The target is a PEPxxWA-CTERM sorting domain-containing protein from Sphingomonas.

Target sequence: MIRLFGARIASAALISFCSAAPAAAAQTYTFDFSTTTPLLGAPGAGSGLLTTDGITFDSRGYTAQTITGISGTFNGSAITGLGSLTGANNLYYLTGPSFLDGSGLGFMTAAGTNVNLFYQDFAASYRINTTNPFTISTVRASSSAAVAAVPEPATWAMMLLGFGAVGFSIRSARRKTMLKYATA

Starting minibinder: NEIQEILLKFQEAGNKLDNGEFEAEKDFIDLGIELLEAAKDDPNYKEPVERLVALDIAEYFPYKEKKEAEAQ

Predicted structure:
């Protein structure tokens, strides 16, 4: 009884460890942009952080991640969330000529402005479209990885320890079962 | 505002062309013409719309020719 209970505690630990399997690694990127050429209406500027998740491939073979969160400011107003102005797909590109595609990033602000920041491939430059107020301008934009994206090693270590513990417990349980039911 | 609505559609068609979705070309050109017509009598939009459409057309067609040559 007591020895079987001890083996079940080890099995419960394995289940708990598997429950702690790594969540998909969220990545954080800085972004900033500002108008270089106003085309309609006033210039604009924004900056902040993007949170991304997953991997996807576009039809051109470039690798992207889904943008799942955004924070920062646009023209001094707080960014409140992602948006879809002019067909924004909210993909962050890891490969290719730009960190956004032609559909680009959409977001909203506390002031009620909607923004689409996108890469205009035929001009090799970024552009924004906004509503409330309505503007269009060419912008200089950039993005880079934020420091907080680094702590993946602990997750990998926990996975490695988990696989080792599961393998050991399965082997031990199998040997005990074979001894107990030696007719199989 | 009707002009703003046409502008958003025109920009979305351009965004598709920027992604290589060249089937959007007809919409892009048709919306550019519609935009010019809608803005022609509006003093706030006439000149900015003319410049925007001229700029985008002037940049798009050389880009398309380059992409077609690369595909050969």
């Amino acid at each position: 009884m007591i020895r079987l209970f001890g083996a079940r505690i080890a099995s419960a630990a394995l289940i708990s460890f598997c429950s702690a399997a790594p969540a998909a690694a969220a990545q954080t990127y800085t972004f900033d942009f500002s108008t270089t050429t106003p085309l309609l209406g006033a210039p604009g500027a924004g900056s902040g952080l993007l949170t991304t998740d997953g991997i996807t491939f576009d039809s051109r073979g470039y690798t992207a991640q889904t943008i799942t969160g955004i924070s920062g400011t646009f023209n001094g107003s707080a960014i409140t969330g992602l948006g879809s102005l002019t067909g924004a797909n909210n993909l962050y590109y890891l490969t290719g000529p730009s960190f956004l595609d032609g559909s680009g990033l959409g977001f909203m602000t506390a002031a009620g402005t909607n923004v689409n920041l996108f890469y205009q491939d035929f001009a090799a430059s970024y552009r924004i479209n906004t509503t409330n107020p309505f503007t269009i301008s060419t912008v200089r934009a950039s993005s880079s990885a934020a420091v907080a994206a680094v702590p993946e090693p602990a997750t990998w270590a926990m996975m490695l320890l988990g696989f080792g513990a599961v393998g050991f417990s399965i082997r031990s349980a199998r040997r005990k079962t074979m001894l107990k039911y030696a007719t199989a | 505002n009707e002009i703003q609505e046409i502008l958003l559609k025109f920009q979305e068609a351009g965004n598709k062309l920027d992604n290589g979705e060249f089937e959007a070309e007809k919409d892009f050109i048709d919306l550019g013409i519609e935009l010019l017509e809608a803005a022609k009598d509006d003093p706030n939009y006439k000149e900015p719309v003319e410049r925007l459409v001229a700029l985008d057309i002037a940049e798009y067609f050389p880009y398309k020719e380059k992409k077609e040559a690369e595909a050969q």

All structures and binding effects described here come from computation rather than measurement.

The first variant changes the binder's Gln11 to Met, in helix 1, and predicted affinity decreases sharply. Gln11 hydrogen-bonds to the target's Arg127 and Asn129 while resting against Asn129 and Ile136. Met keeps the packing but makes neither bond, which suggests that the polar tip of Gln matters here.

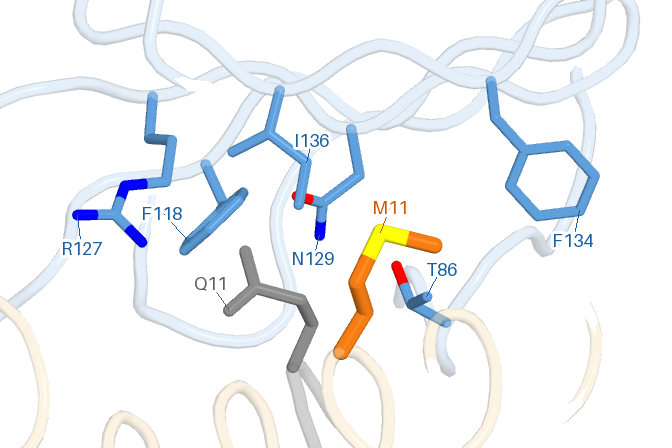
Gln11 to Met near the target's Arg127, Asn129 and Ile136, with the old side chain in gray, the new one in orange and target residues in blue. Here and below, any dashes link polar atoms that lie close in one sampled model; the discussion ignores those that don't recur across predictions.

Mutating Tyr60 to Gly in helix 3 gives lower predicted affinity than the parent, the best design so far. The Tyr ring lies against the target's Phe122, which Gly hardly reaches. The binder's Asp18, Glu59 and Tyr63 also lose contacts along the target's Asp121 to Ala123 stretch, so the ring may help seat this whole patch.

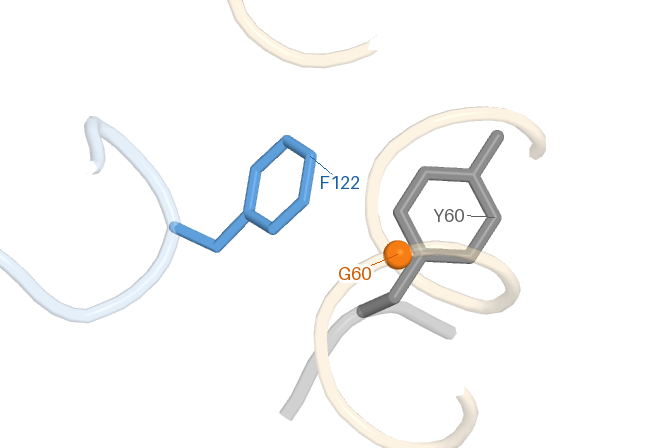
Tyr60 to Gly beside the target's Phe122.

One helical turn along, Tyr63 to Lys is expected to make a much weaker binder. Tyr63 touches the target's Asp121 and Phe122 and hydrogen-bonds to Asp121. Lys could in principle pair with that acid, but it keeps only the Phe122 contact. A flexible chain seems a poor substitute for a ring.

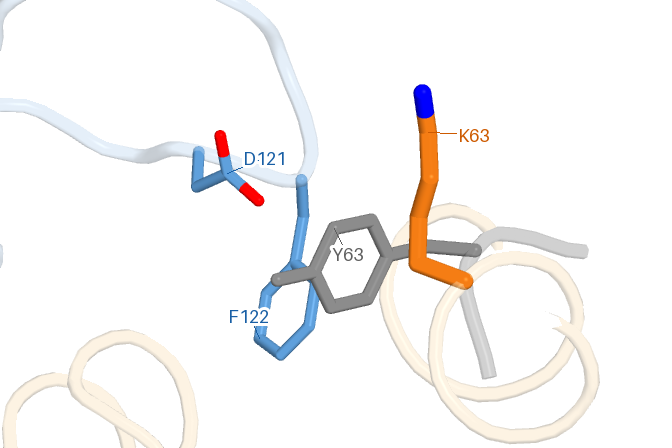
Tyr63 to Lys with the target's Asp121 and Phe122.

With Leu52 to Ser, also in helix 3, the variant is far inferior by the score. Leu52 only grazes the target's Leu39, Arg127 and Ile136, and Ser grazes Arg127 alone. So small a change in contacts hardly explains the drop. Leu may be supporting the binder's own packing just behind the interface.

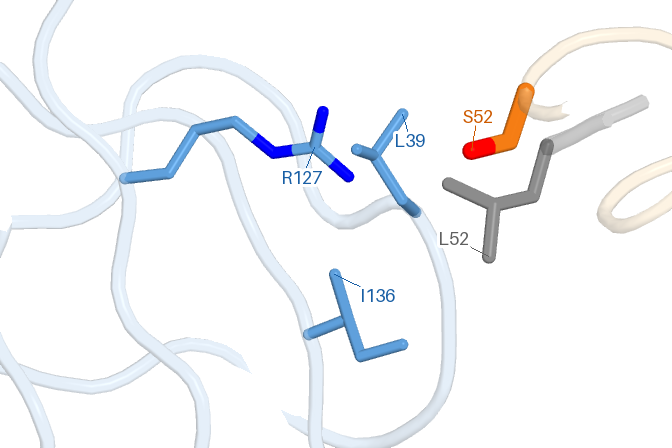
Leu52 to Ser near the target's Leu39, Arg127 and Ile136.

The next variant combines Leu17 to Phe in helix 1 with Tyr60 to Trp, and predicted affinity is lower. Leu17's faint contact with the target's Phe122 disappears, and Trp60, despite its size, only brushes the ring that Tyr packed against. The binder's Asn15 also loses its hydrogen bond to the target's Thr86 backbone. Either mutation could be responsible.

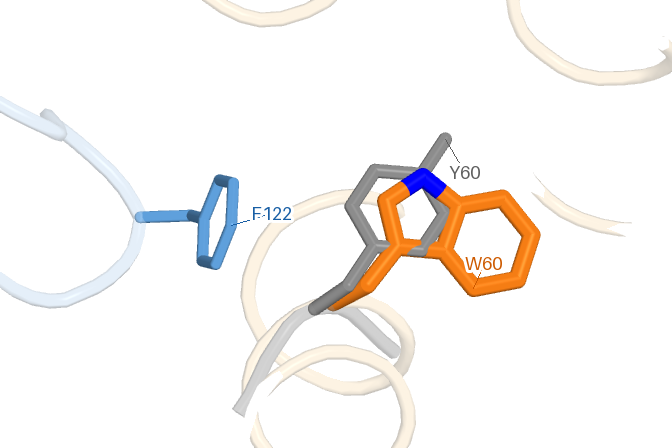
Tyr60 to Trp beside the target's Phe122.

Changing Leu52 to Glu brings a large decrease in predicted affinity. Glu trades Leu's light contacts for a salt bridge with the target's Arg127, but the binder's Gln11 loses its bond to Asn129, and its Leu55 comes away from Leu39. As with Ser, a polar residue seems ill suited to this spot, even with a charged partner nearby.

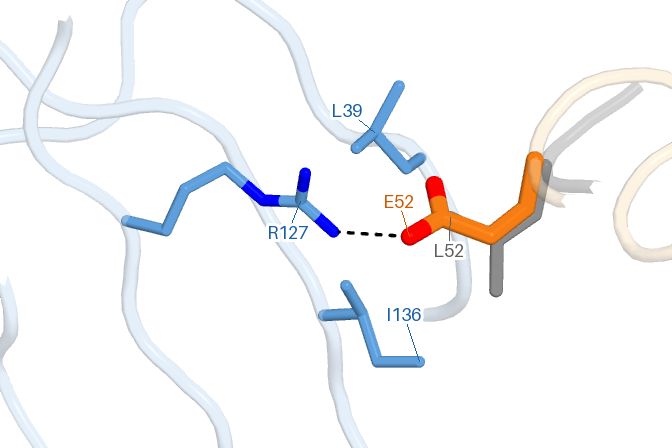
Leu52 to Glu near the target's Leu39, Arg127 and Ile136.

Leu8 to Tyr and Gln11 to Phe, both in helix 1, together give what is expected to be a far weaker binder. Tyr8 keeps Leu's contacts with the target's Thr131 and Phe134 but gives up Thr86. Phe11 picks up Thr86, yet cannot hydrogen-bond to Arg127 or Asn129. That echoes the Met variant, though Tyr8 may share the cost.

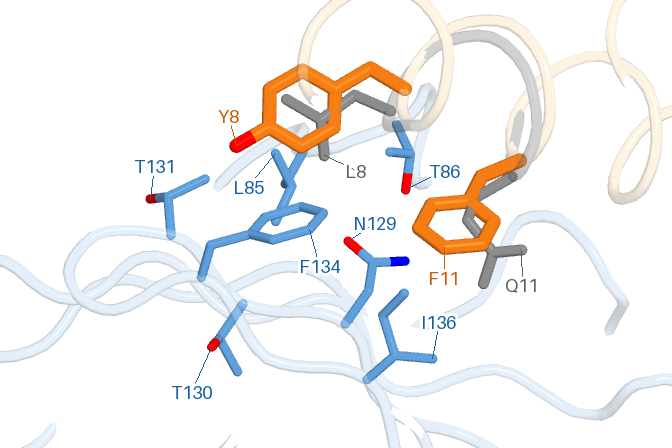
Leu8 to Tyr and Gln11 to Phe among the target's Thr86, Asn129, Thr131, Phe134 and Ile136.

Pairing Asn19 to Tyr in helix 1 with Glu59 to Phe in helix 3 leaves predicted affinity about the same. Asn19 sits against the target's Asp101 and Gly102, hydrogen-bonding to the Gly102 backbone and Ser103, whereas Tyr leans on Arg60 and Asp121. Phe59 covers Phe122 and Ala123 as Glu did. The new packing may offset the lost bonds, and the parent stays.

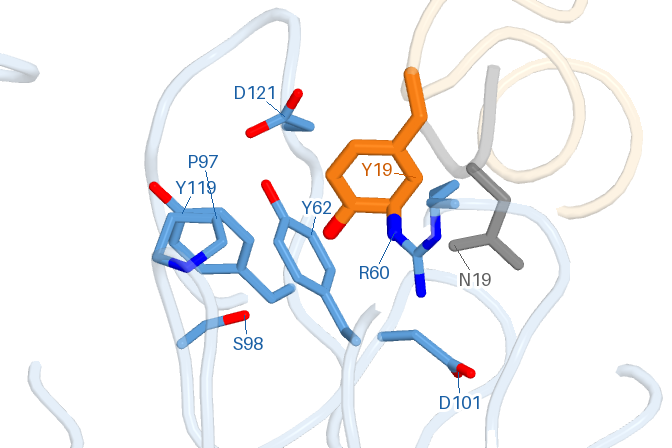
Asn19 to Tyr near the target's Arg60, Asp101 and Asp121, with the old binder laid onto the new pose.

When Asn19 to Asp is combined with Leu52 to Tyr, predicted affinity is much lower. Asp still hydrogen-bonds to the target's Gly102 and Ser103, but puts a negative charge next to its Asp101. Tyr52 packs more firmly than Leu on Leu39 and Ile136, and new salt bridges appear elsewhere. Charge repulsion or crowding at position 52 could outweigh those gains.

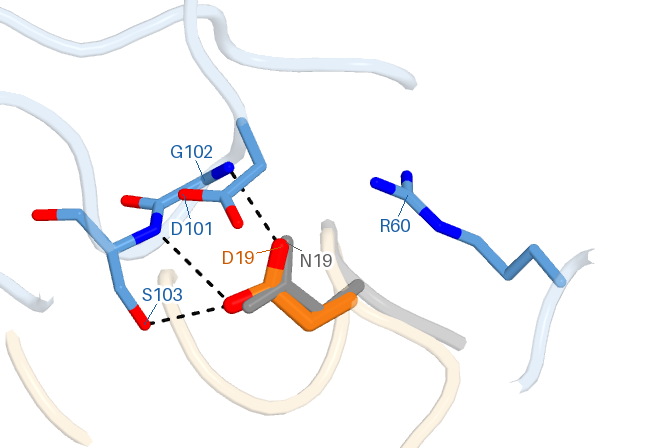
Asn19 to Asp with the target's Asp101, Gly102 and Ser103.

Tyr63 to Phe is roughly level with the parent by the score and is not adopted. Without the hydroxyl, the hydrogen bond to the target's Asp121 is gone, but the ring still packs on Asp121 and Phe122, and the binder's Lys67 gains a salt bridge to Asp121. Set beside the Lys63 result, this suggests the ring matters more than its hydroxyl.

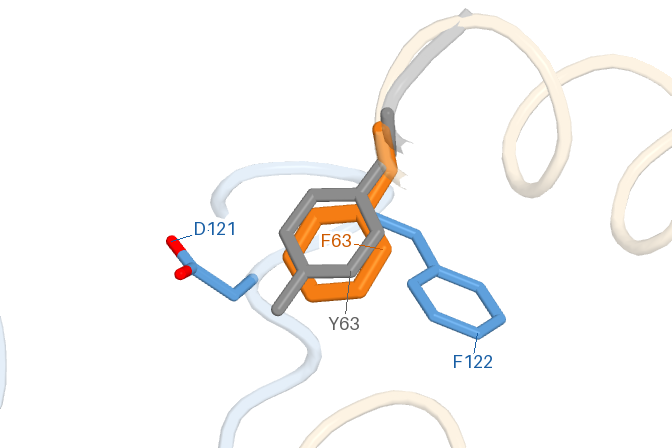
Tyr63 to Phe at the target's Asp121 and Phe122, with the old binder laid onto the new pose.

A variant carrying Asn19 to Leu and, in helix 2, Phe28 to Leu is expected to be a weaker binder. Leu19 touches the target's Asp101 but loses both of Asn's hydrogen bonds. Leu28 lacks even Phe's slight contact with the target's Phe122, and the binder's Tyr60 slips off that ring too. With two patches disturbed, the loss cannot be assigned to one mutation.

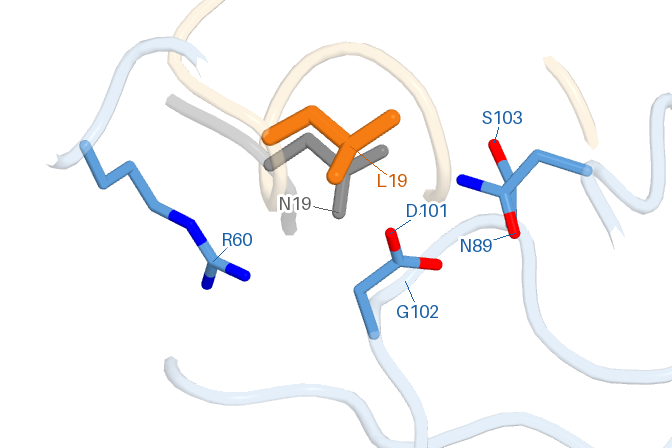
Asn19 to Leu near the target's Asp101, Gly102 and Ser103.

Changing Tyr63 to Trp increases predicted affinity. Like Tyr, Trp hydrogen-bonds to the target's Asp121 and packs on Asp121 and Phe122, and its broader ring probably covers them better. The salt bridge from the binder's Lys67 to Asp121 appears again, but it also came with Phe63, so it is unlikely to explain the gain alone. This variant becomes the parent.

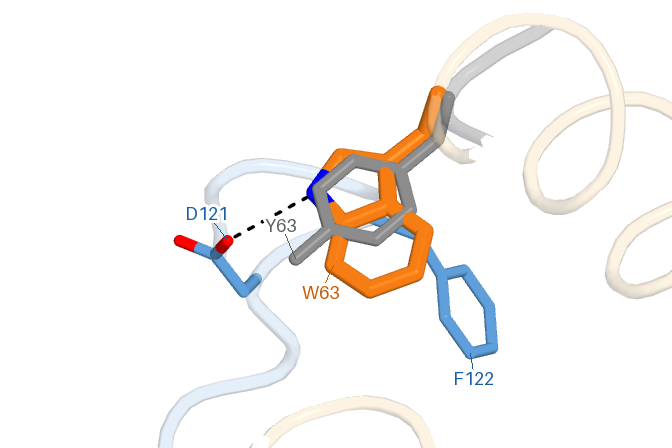
Tyr63 to Trp with the target's Asp121 and Phe122.

On this background, Gln4 to Arg and Gln11 to Arg, both in helix 1, give much lower predicted affinity. Arg4 rests on the target's Phe134 just as Gln did. Arg11 keeps the packing on Asn129 and Ile136, but replaces two hydrogen bonds with a positive charge near the target's Arg127. That makes Arg11 the likelier cause, although it is not tested alone.

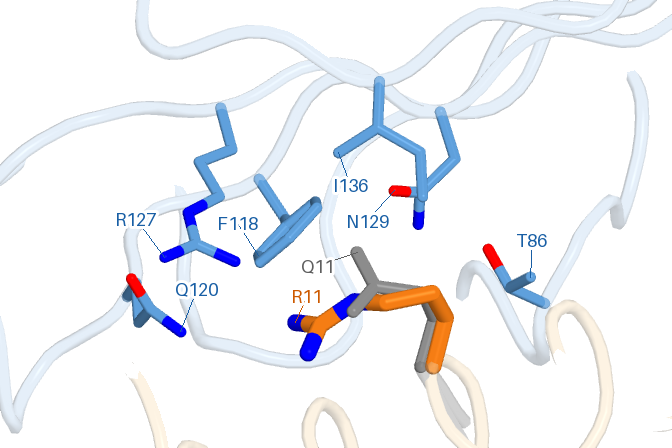
Gln11 to Arg near the target's Arg127, Asn129 and Ile136.

Asp18 to Tyr in helix 1, together with Pro48 to Ile in helix 3, is far inferior to the parent by the score. Asp18 hydrogen-bonds to the target's backbone at Asp121 and Phe122. Tyr gives up those bonds for one to Gln120 and reaches Phe118, while the binder's Gln11 loses its bond to Arg127. Ile48 touches the target's Leu40 as Pro did. The bulky Tyr may shift helix 1, but an effect of replacing Pro cannot be excluded.

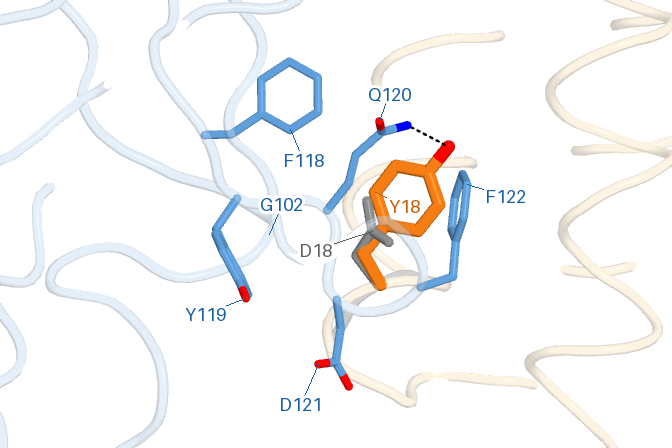
Asp18 to Tyr among the target's Phe118, Gln120, Asp121 and Phe122.

Combining Gln11 to Arg with Glu59 to Trp decreases predicted affinity. Arg11 again lacks Gln's hydrogen bonds and sits near the like charge of the target's Arg127, while Trp59 keeps Glu's contacts with Phe122 and Ala123. The loss is smaller than when Arg11 came with Arg4. Trp59 may help or Arg4 may hurt, and the contacts do not say which.

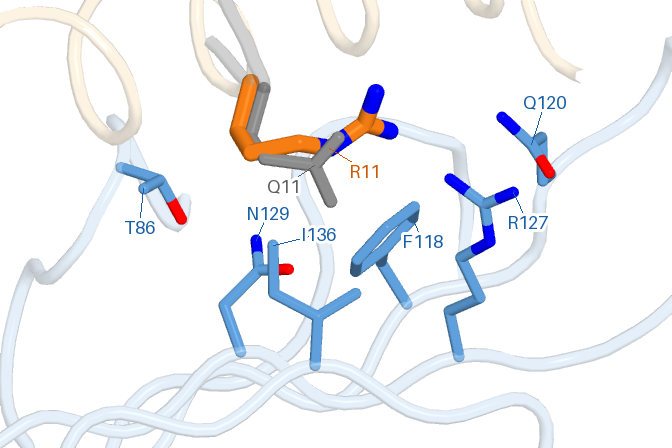
Gln11 to Arg with the target's Arg127, Asn129 and Ile136.

With Asp18 to Ser and Leu55 to Gln, in helices 1 and 3, the variant is expected to be a stronger binder. Ser keeps the contact with the target's Gln120 and the bond to the Asp121 backbone, but lets go of Phe122. Gln55, like Leu in the parent, only skims Leu39 and Arg127. Removing a negative charge beside the target's Asp121 may help, though neither mutation is isolated. Both are kept.

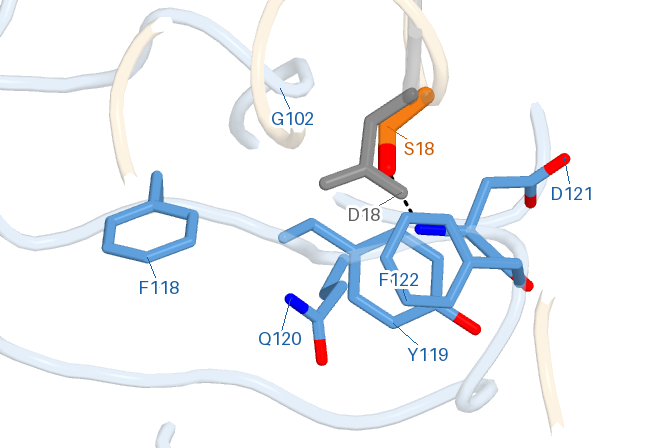
Asp18 to Ser near the target's Gln120, Asp121 and Phe122.

The best design overall thus carries Asp18 to Ser, Leu55 to Gln and Tyr63 to Trp. Its modelled interface is confident, and its predicted affinity is far higher than that of the starting design.

Final minibinder: NEIQEILLKFQEAGNKLSNGEFEAEKDFIDLGIELLEAAKDDPNYKEPVERLVAQDIAEYFPWKEKKEAEAQ

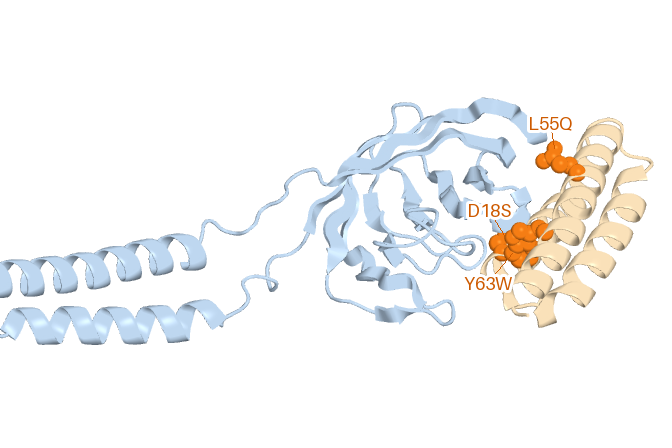
The final complex, with the target in pale blue, the binder in pale orange and the side chains that differ from the start as orange spheres.

Against this target, the predictions favor a helix 1 with neutral polar side chains at its center. Gln11 bonds to the target's Arg127 and Asn129, and every variant replacing it with a hydrophobic or positive residue ranks lower. Asn15, never mutated, and Asn19 bond around the target's Gly102, while a small Ser18 reaches the Asp121 backbone. Nearer the start of the helix, Leu7 and Leu8 pack against the target's Phe134.

On helix 3, the predictions favor aromatic rings around the target's Phe122: Tyr at 60 and, at 63, Trp, which also bonds to Asp121. The binder's Asp56 and Lys67 add salt bridges to Arg127 and Asp121, and Leu is the best residue tried at 52 despite its slight contact. The changes to avoid are polar residues at 52, loss of the rings at 60 or 63, and probably bulk at 18 or like charges beside the target's Arg127 and Asp101.